A tryptophan marks this site, in a loop just ahead of the Cys-Pro-Pro-Cys motif of the target, a TlpA disulfide reductase family protein from Comamonas. The binder is a helical minibinder of 71 residues. All structures and binding effects here are computed estimates, and only experiments could confirm them.

Target sequence: MSERQAFSKDRRRWMAGGLGLAAAAGGAWLGWSQLEGATGNDEAIDAFWGLQLAQPDGVPLSLASLRGRPLLVNFWATWCPPCVRELPMINRFAQEQATRGAHAIQVLGIAVDQAAAVNKWLARQPLDFPVVLAGAGGVTLTRSLGNINGGLPFTILLDAKGKAQQRKIGELSQQDLEQWAAWT

Starting binder: DYEKYVKRMLELANKYEDSDDLDEPIENAYEDYLIEHGLSEEKVDKFLKEAEKADSQYEIYQLMKEFIDNQ

In the starting model, that tryptophan, target W79, is surrounded by binder V6 and L10 from helix 1, I26 from helix 2 and Q57 from helix 4. Binder Y2 rests against target V139, G150 and G151, while binder L22 meets the target helix carrying W121, R124 and Q125. Each step is made on the baseline, the best design so far, and judged against it.

Step 1. Seemingly, the D55S variant's predicted affinity for the target is higher than the starting binder's. Position 55 lies in the loop before helix 4 and shares a backbone-to-backbone hydrogen bond with target E171. Aspartate also brings its negative charge close to that glutamate. Serine keeps the bond and is neutral, so relief of charge repulsion is the likely reason for the gain. D55S enters the baseline.

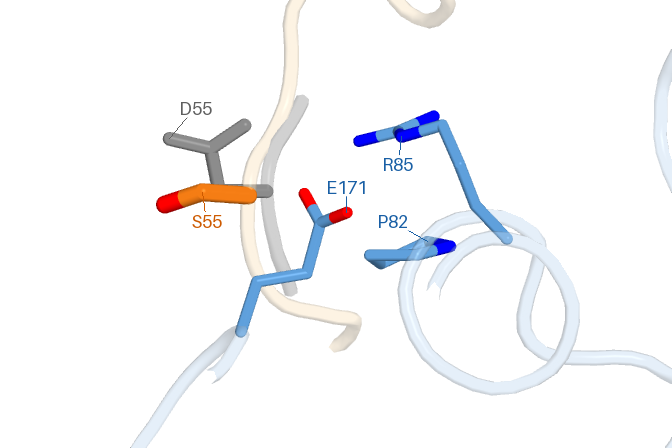
D55S beside target P82, R85 and E171, with the old side chain in gray, the new one in orange and target residues in blue. In every panel, a dashed line is a polar contact in that particular model; the text counts only contacts that most of the models share.

Step 2. Annotation for the binder: Y5I+L22D is predicted to make it bind far worse. Y5, in helix 1, has no lasting contact with the target, whereas loop residue L22 lies against target W121, R124 and Q125. The variant cannot be placed reliably, so its contacts are unknown. A short, charged aspartate may be a poor replacement for leucine against a tryptophan, and losing Y5 could disturb the binder's own fold, but the two effects cannot be separated. Neither substitution is kept.

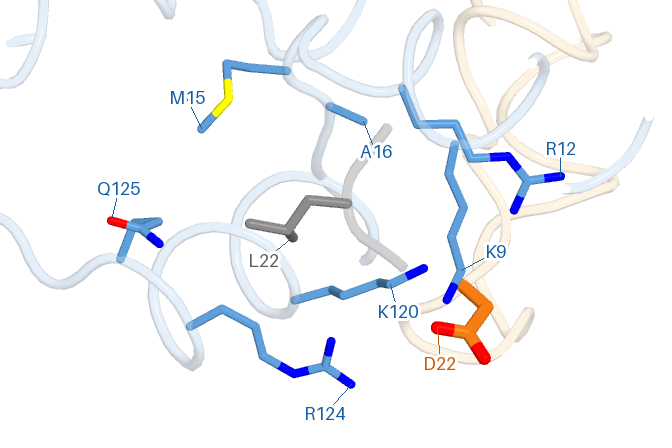
L22D, with the variant laid onto the baseline pose, near target residues including K120, R124 and Q125.

Step 3. Expected effect on affinity, E17A+L22M: beneficial. Both positions are in the loop between helices 1 and 2. E17 only grazes target A116 and K120, while alanine settles against target A117. M22 keeps leucine's partners, target W121, R124 and Q125. A small methyl group may fit closer to the target helix, and flexible methionine may adapt well to those large side chains, though this step alone cannot divide the credit. Both join D55S in the baseline.

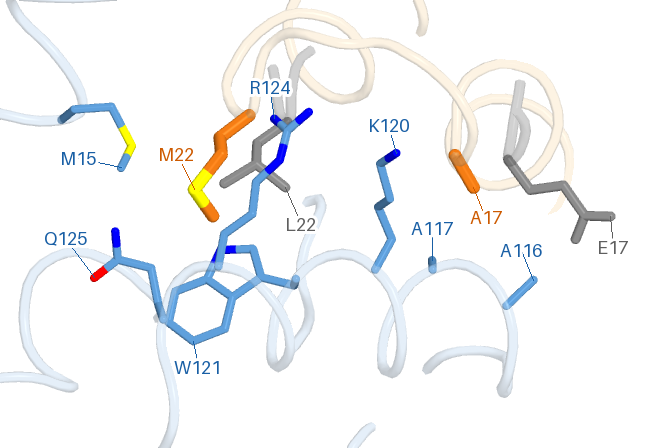
E17A and L22M, with target residues including A116, A117, K120, W121, R124 and Q125.

Step 4. Y2L: a worse binder, by prediction. At the start of helix 1, tyrosine covers target V139, G150 and G151 and hydrogen-bonds to the G150 backbone. Leucine retains only the packing against G150. Glycines leave the main chain accessible to a flat ring and a polar hydroxyl, and leucine offers neither, which plausibly explains the loss. Y2 stays.

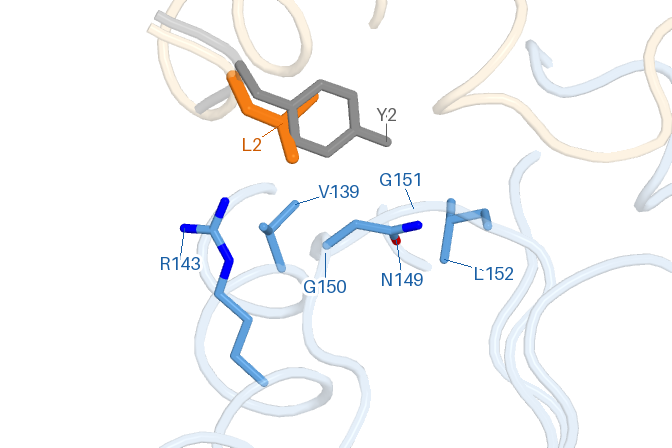
Y2L, with target V139, R143 and the stretch from N149 to L152.

Step 5. Probably, F67Y leaves the modelled binder holding the target about as tightly as before. This helix 4 position makes no persistent target contact with either ring, so the added hydroxyl has no partner across the interface. The baseline keeps F67.

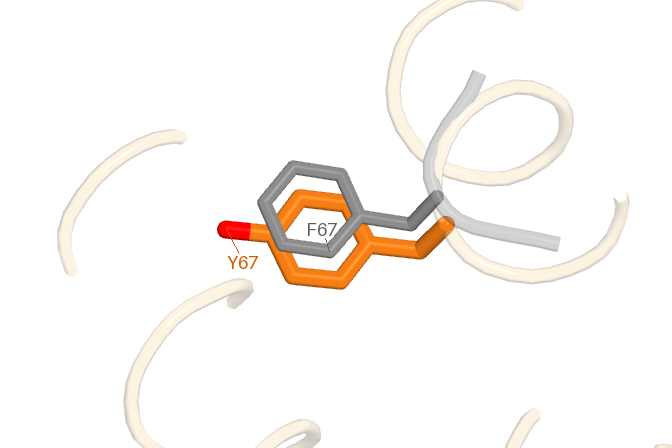
F67Y, with no target residue near enough to be drawn.

Step 6. Seemingly, the A17E variant's computed affinity is lower than the baseline's. Restoring glutamate to this loop gives up the packing against target A117, and a hydrogen bond from the binder backbone to target K120 does not make up for it. Because M22 remains in place, the reversal isolates position 17 and shows that alanine contributes in its own right, perhaps by fitting snugly where a long, charged side chain cannot. A17 stays.

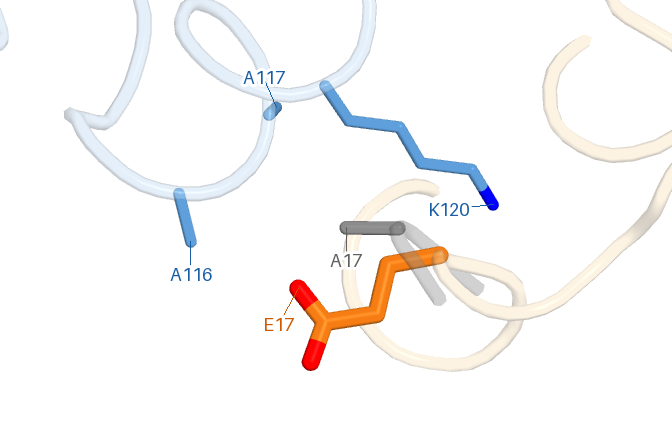
A17E next to target A116, A117 and K120.

Step 7. Annotation for the binder: L10Y+A51K makes little difference to predicted binding. In helix 1, L10 touches target D113 and A136, and the larger tyrosine adds V112, Q114 and G135. In helix 3, A51 touches target W14, while lysine finds no stable partner. Elsewhere, binder N14 gains contact with target Q114 and binder E52 forms a salt bridge with target R85, but binder Y2 loses target V139. Gains and losses may cancel, and the individual effects are unresolved. Neither substitution is carried forward.

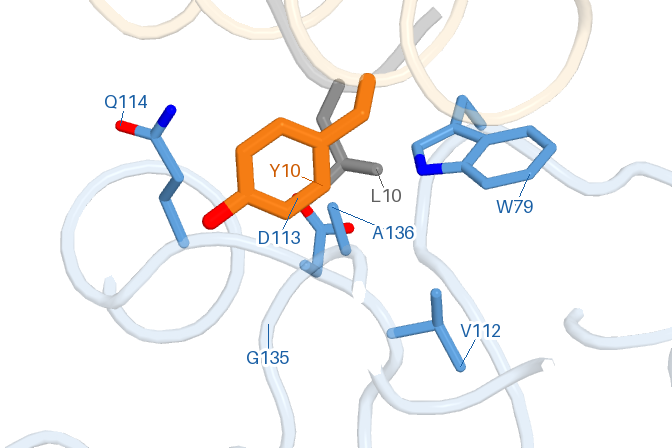
L10Y among target W79, V112, D113, Q114, G135 and A136.

Step 8. Q57R: a far worse binder in the prediction. Q57, in helix 4, sits against target W79 and L152 and makes a main-chain hydrogen bond with the L152 backbone. No trustworthy pose emerges for the arginine variant. A reasonable inference is that a longer, positively charged side chain cannot be accommodated in this largely nonpolar spot beside the cysteine motif. The baseline is unchanged.

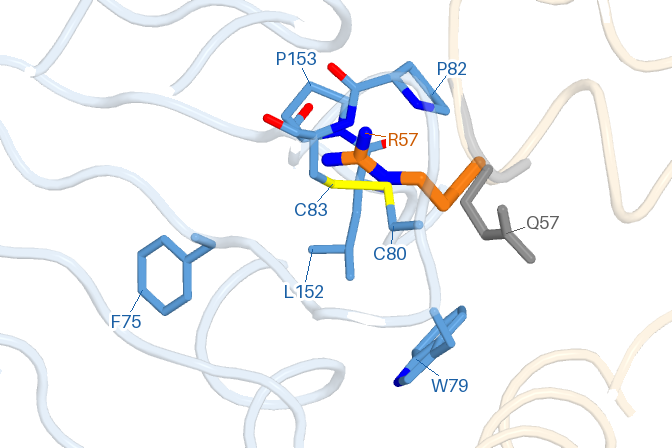
Q57R, with the variant laid onto the baseline pose, among target residues including W79, C80, C83, L152 and P153.

Step 9. Probably, Y2A leaves the binder with far weaker predicted binding. Alanine removes the helix 1 ring that covers target V139, G150 and G151, along with the hydroxyl available to the G150 backbone, and the variant's placement becomes uncertain. Together with Y2L, this suggests that the tyrosine is an anchor: leucine preserves some of its packing, while a methyl group is presumably too small to do so. Y2 is retained.

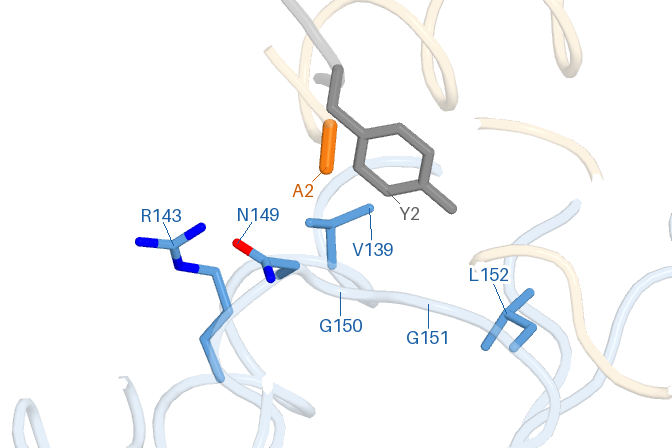
Y2A, shown with target residues including V139, G150 and G151.

Step 10. Seemingly, the K7A+Y58H variant's predicted affinity is about the same as the baseline's. K7, in helix 1, only brushes target A136, and alanine has no regular contact. In helix 4, histidine lies against target N149 just as Y58 does, so either ring appears adequate. Binder Q57 also gains contact with target C80 and a hydrogen bond to the W79 backbone, and binder I60 reaches target P82, yet these additions bring no clear net benefit. The pair is not kept.

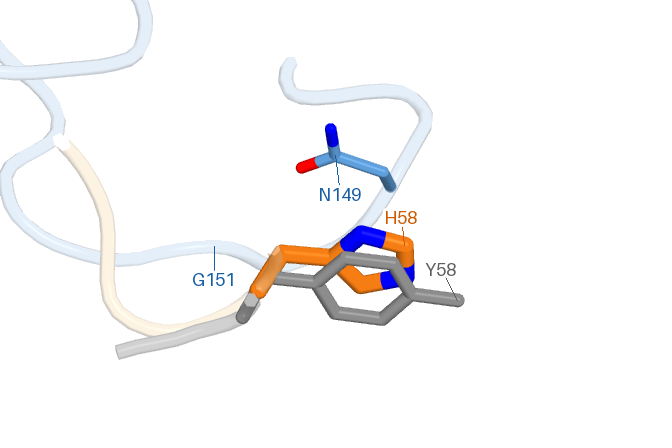
Y58H beside target N149 and G151.

Step 11. Annotation for the binder: with N28Y, it is expected to bind much as before. N28, in helix 2, has no consistent target partner, whereas tyrosine reaches R4 and R12 near the target's N-terminus. Aromatic rings can pack well against arginine, but here the new contacts appear to add little. N28 stays.

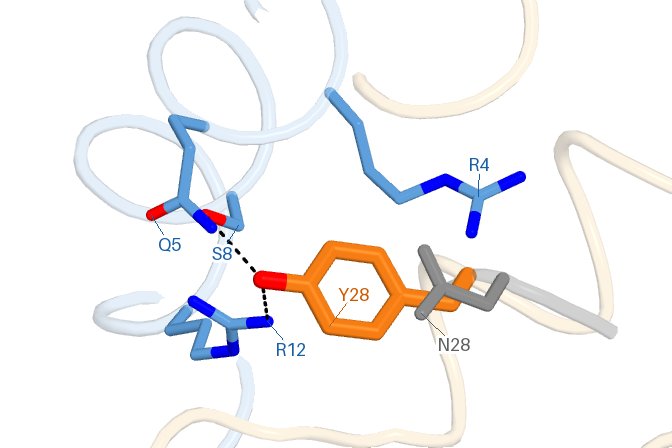
N28Y with target R4, Q5, S8 and R12.

Step 12. Effect on affinity, E52D: essentially none expected. E52, in helix 3, lies against target R13 and W14 and forms a salt bridge with R13. Aspartate, a methylene shorter, loses these interactions and only skims target R85. That the salt bridge can go at no evident cost suggests that this N-terminal patch contributes little. The baseline keeps E52.

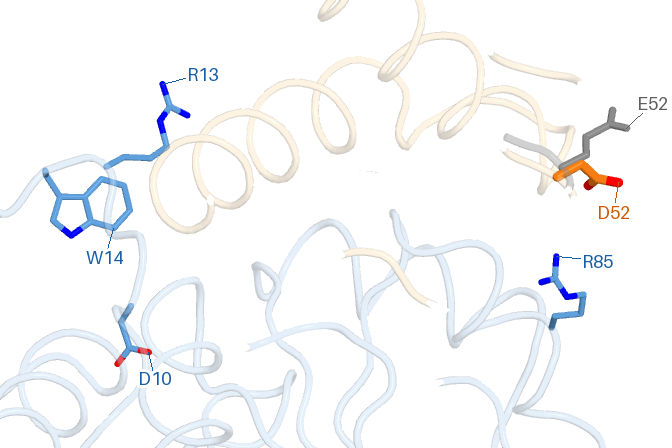
E52D with target D10, R13, W14 and R85.

Step 13. L48Q: no appreciable change in computed binding. This helix 3 leucine has only a glancing contact with target W14, and polar glutamine has none that persists. There seems to be little hydrophobic packing to lose. L48 remains.

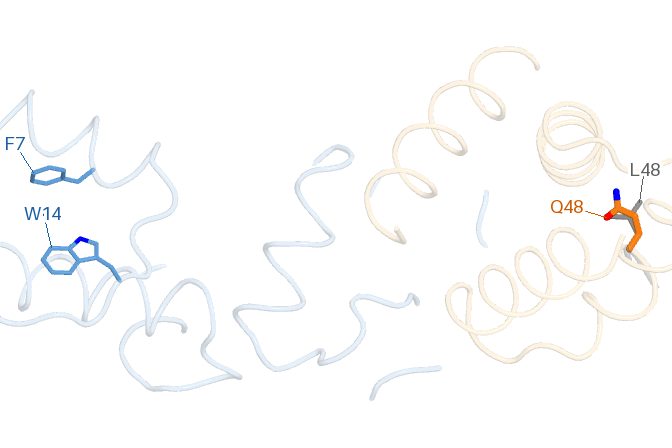
L48Q near target F7 and W14.

Step 14. Probably, V6A leaves the modelled binder holding the target less tightly. From helix 1, valine's branched side chain spans target W79 and V139, while alanine reaches only W79. The pose shifts and binder E3 gains a hydrogen bond to target T140, without offsetting the loss. The likely cost is poorer filling of the nonpolar space between W79 and V139. V6 stays.

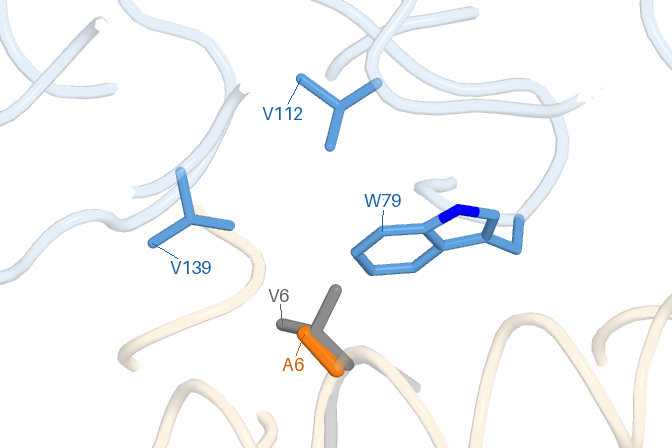
V6A with target W79, V112 and V139.

Step 15. Seemingly, the E27D variant's predicted affinity is level with the baseline's. E27, in helix 2, rests against target R11 and W14. The shorter aspartate holds neither contact, and the pose shifts. As at position 52, contacts with the target's N-terminal segment appear dispensable. E27D is not adopted.

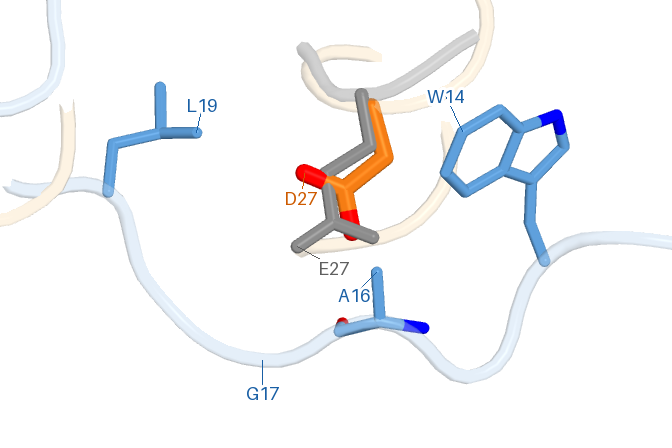
E27D, with the old binder laid onto the new pose, near target W14, A16, G17 and L19.

Step 16. Annotation for the binder: Q57S is predicted to make it bind far better. At this helix 4 position, serine preserves glutamine's packing against target W79 and L152 and the main-chain hydrogen bond with L152. It also adds a hydrogen bond from its side chain to the L152 backbone, and the pose shifts. A short side chain may let the binder seat more closely while placing a hydroxyl right at the target's main chain. Limited room would also fit the large loss with arginine. Q57S enters the baseline.

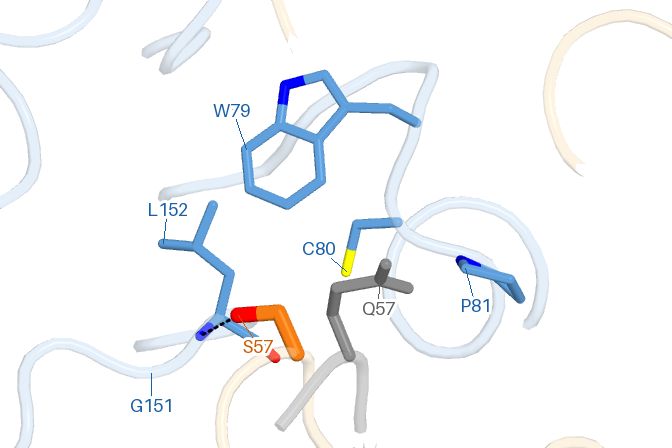
Q57S among target W79, C80, P81, G151 and L152.

The best design overall is E17A+L22M+D55S+Q57S. It is predicted to bind far better than the starting binder, and its interface is modelled with confidence.

Final binder: DYEKYVKRMLELANKYADSDDMDEPIENAYEDYLIEHGLSEEKVDKFLKEAEKASSSYEIYQLMKEFIDNQ

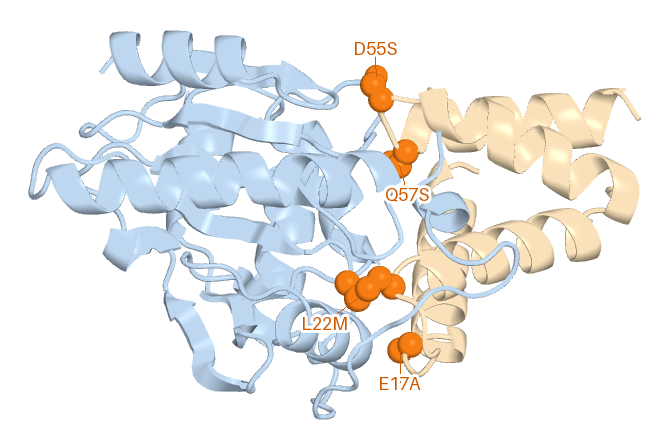
The whole final complex, with the target in pale blue, the binder in pale orange and the side chains that differ from the start as orange spheres.

The predictions favor a binder that surrounds target W79 with nonpolar side chains and hydrogen-bonds to the exposed backbone nearby. Binder V6, M9, L10 and A13 line the tryptophan, with valine preferred to alanine at position 6, while binder I26, Y30 and I60 cover target P81. Binder position 57 does best with a small hydroxyl side chain that can bond to the backbone of target L152, and position 2 with a tyrosine lying across target V139, G150 and G151. Around this core, the models favor neutral serine at binder position 55 beside target E171, alanine at 17 against target A117, and a hydrophobic residue at 22 against target W121, though methionine's advantage over leucine is not isolated.

The predictions argue against arginine at binder position 57, acidic residues at 55 and 17, and trimming Y2 or V6. Aspartate at 22 is suspect too, but appears only alongside another substitution. Gaining or losing contacts with the target's N-terminal segment makes little computed difference, so the fit around target W79 and the G150 to L152 loop deserves priority.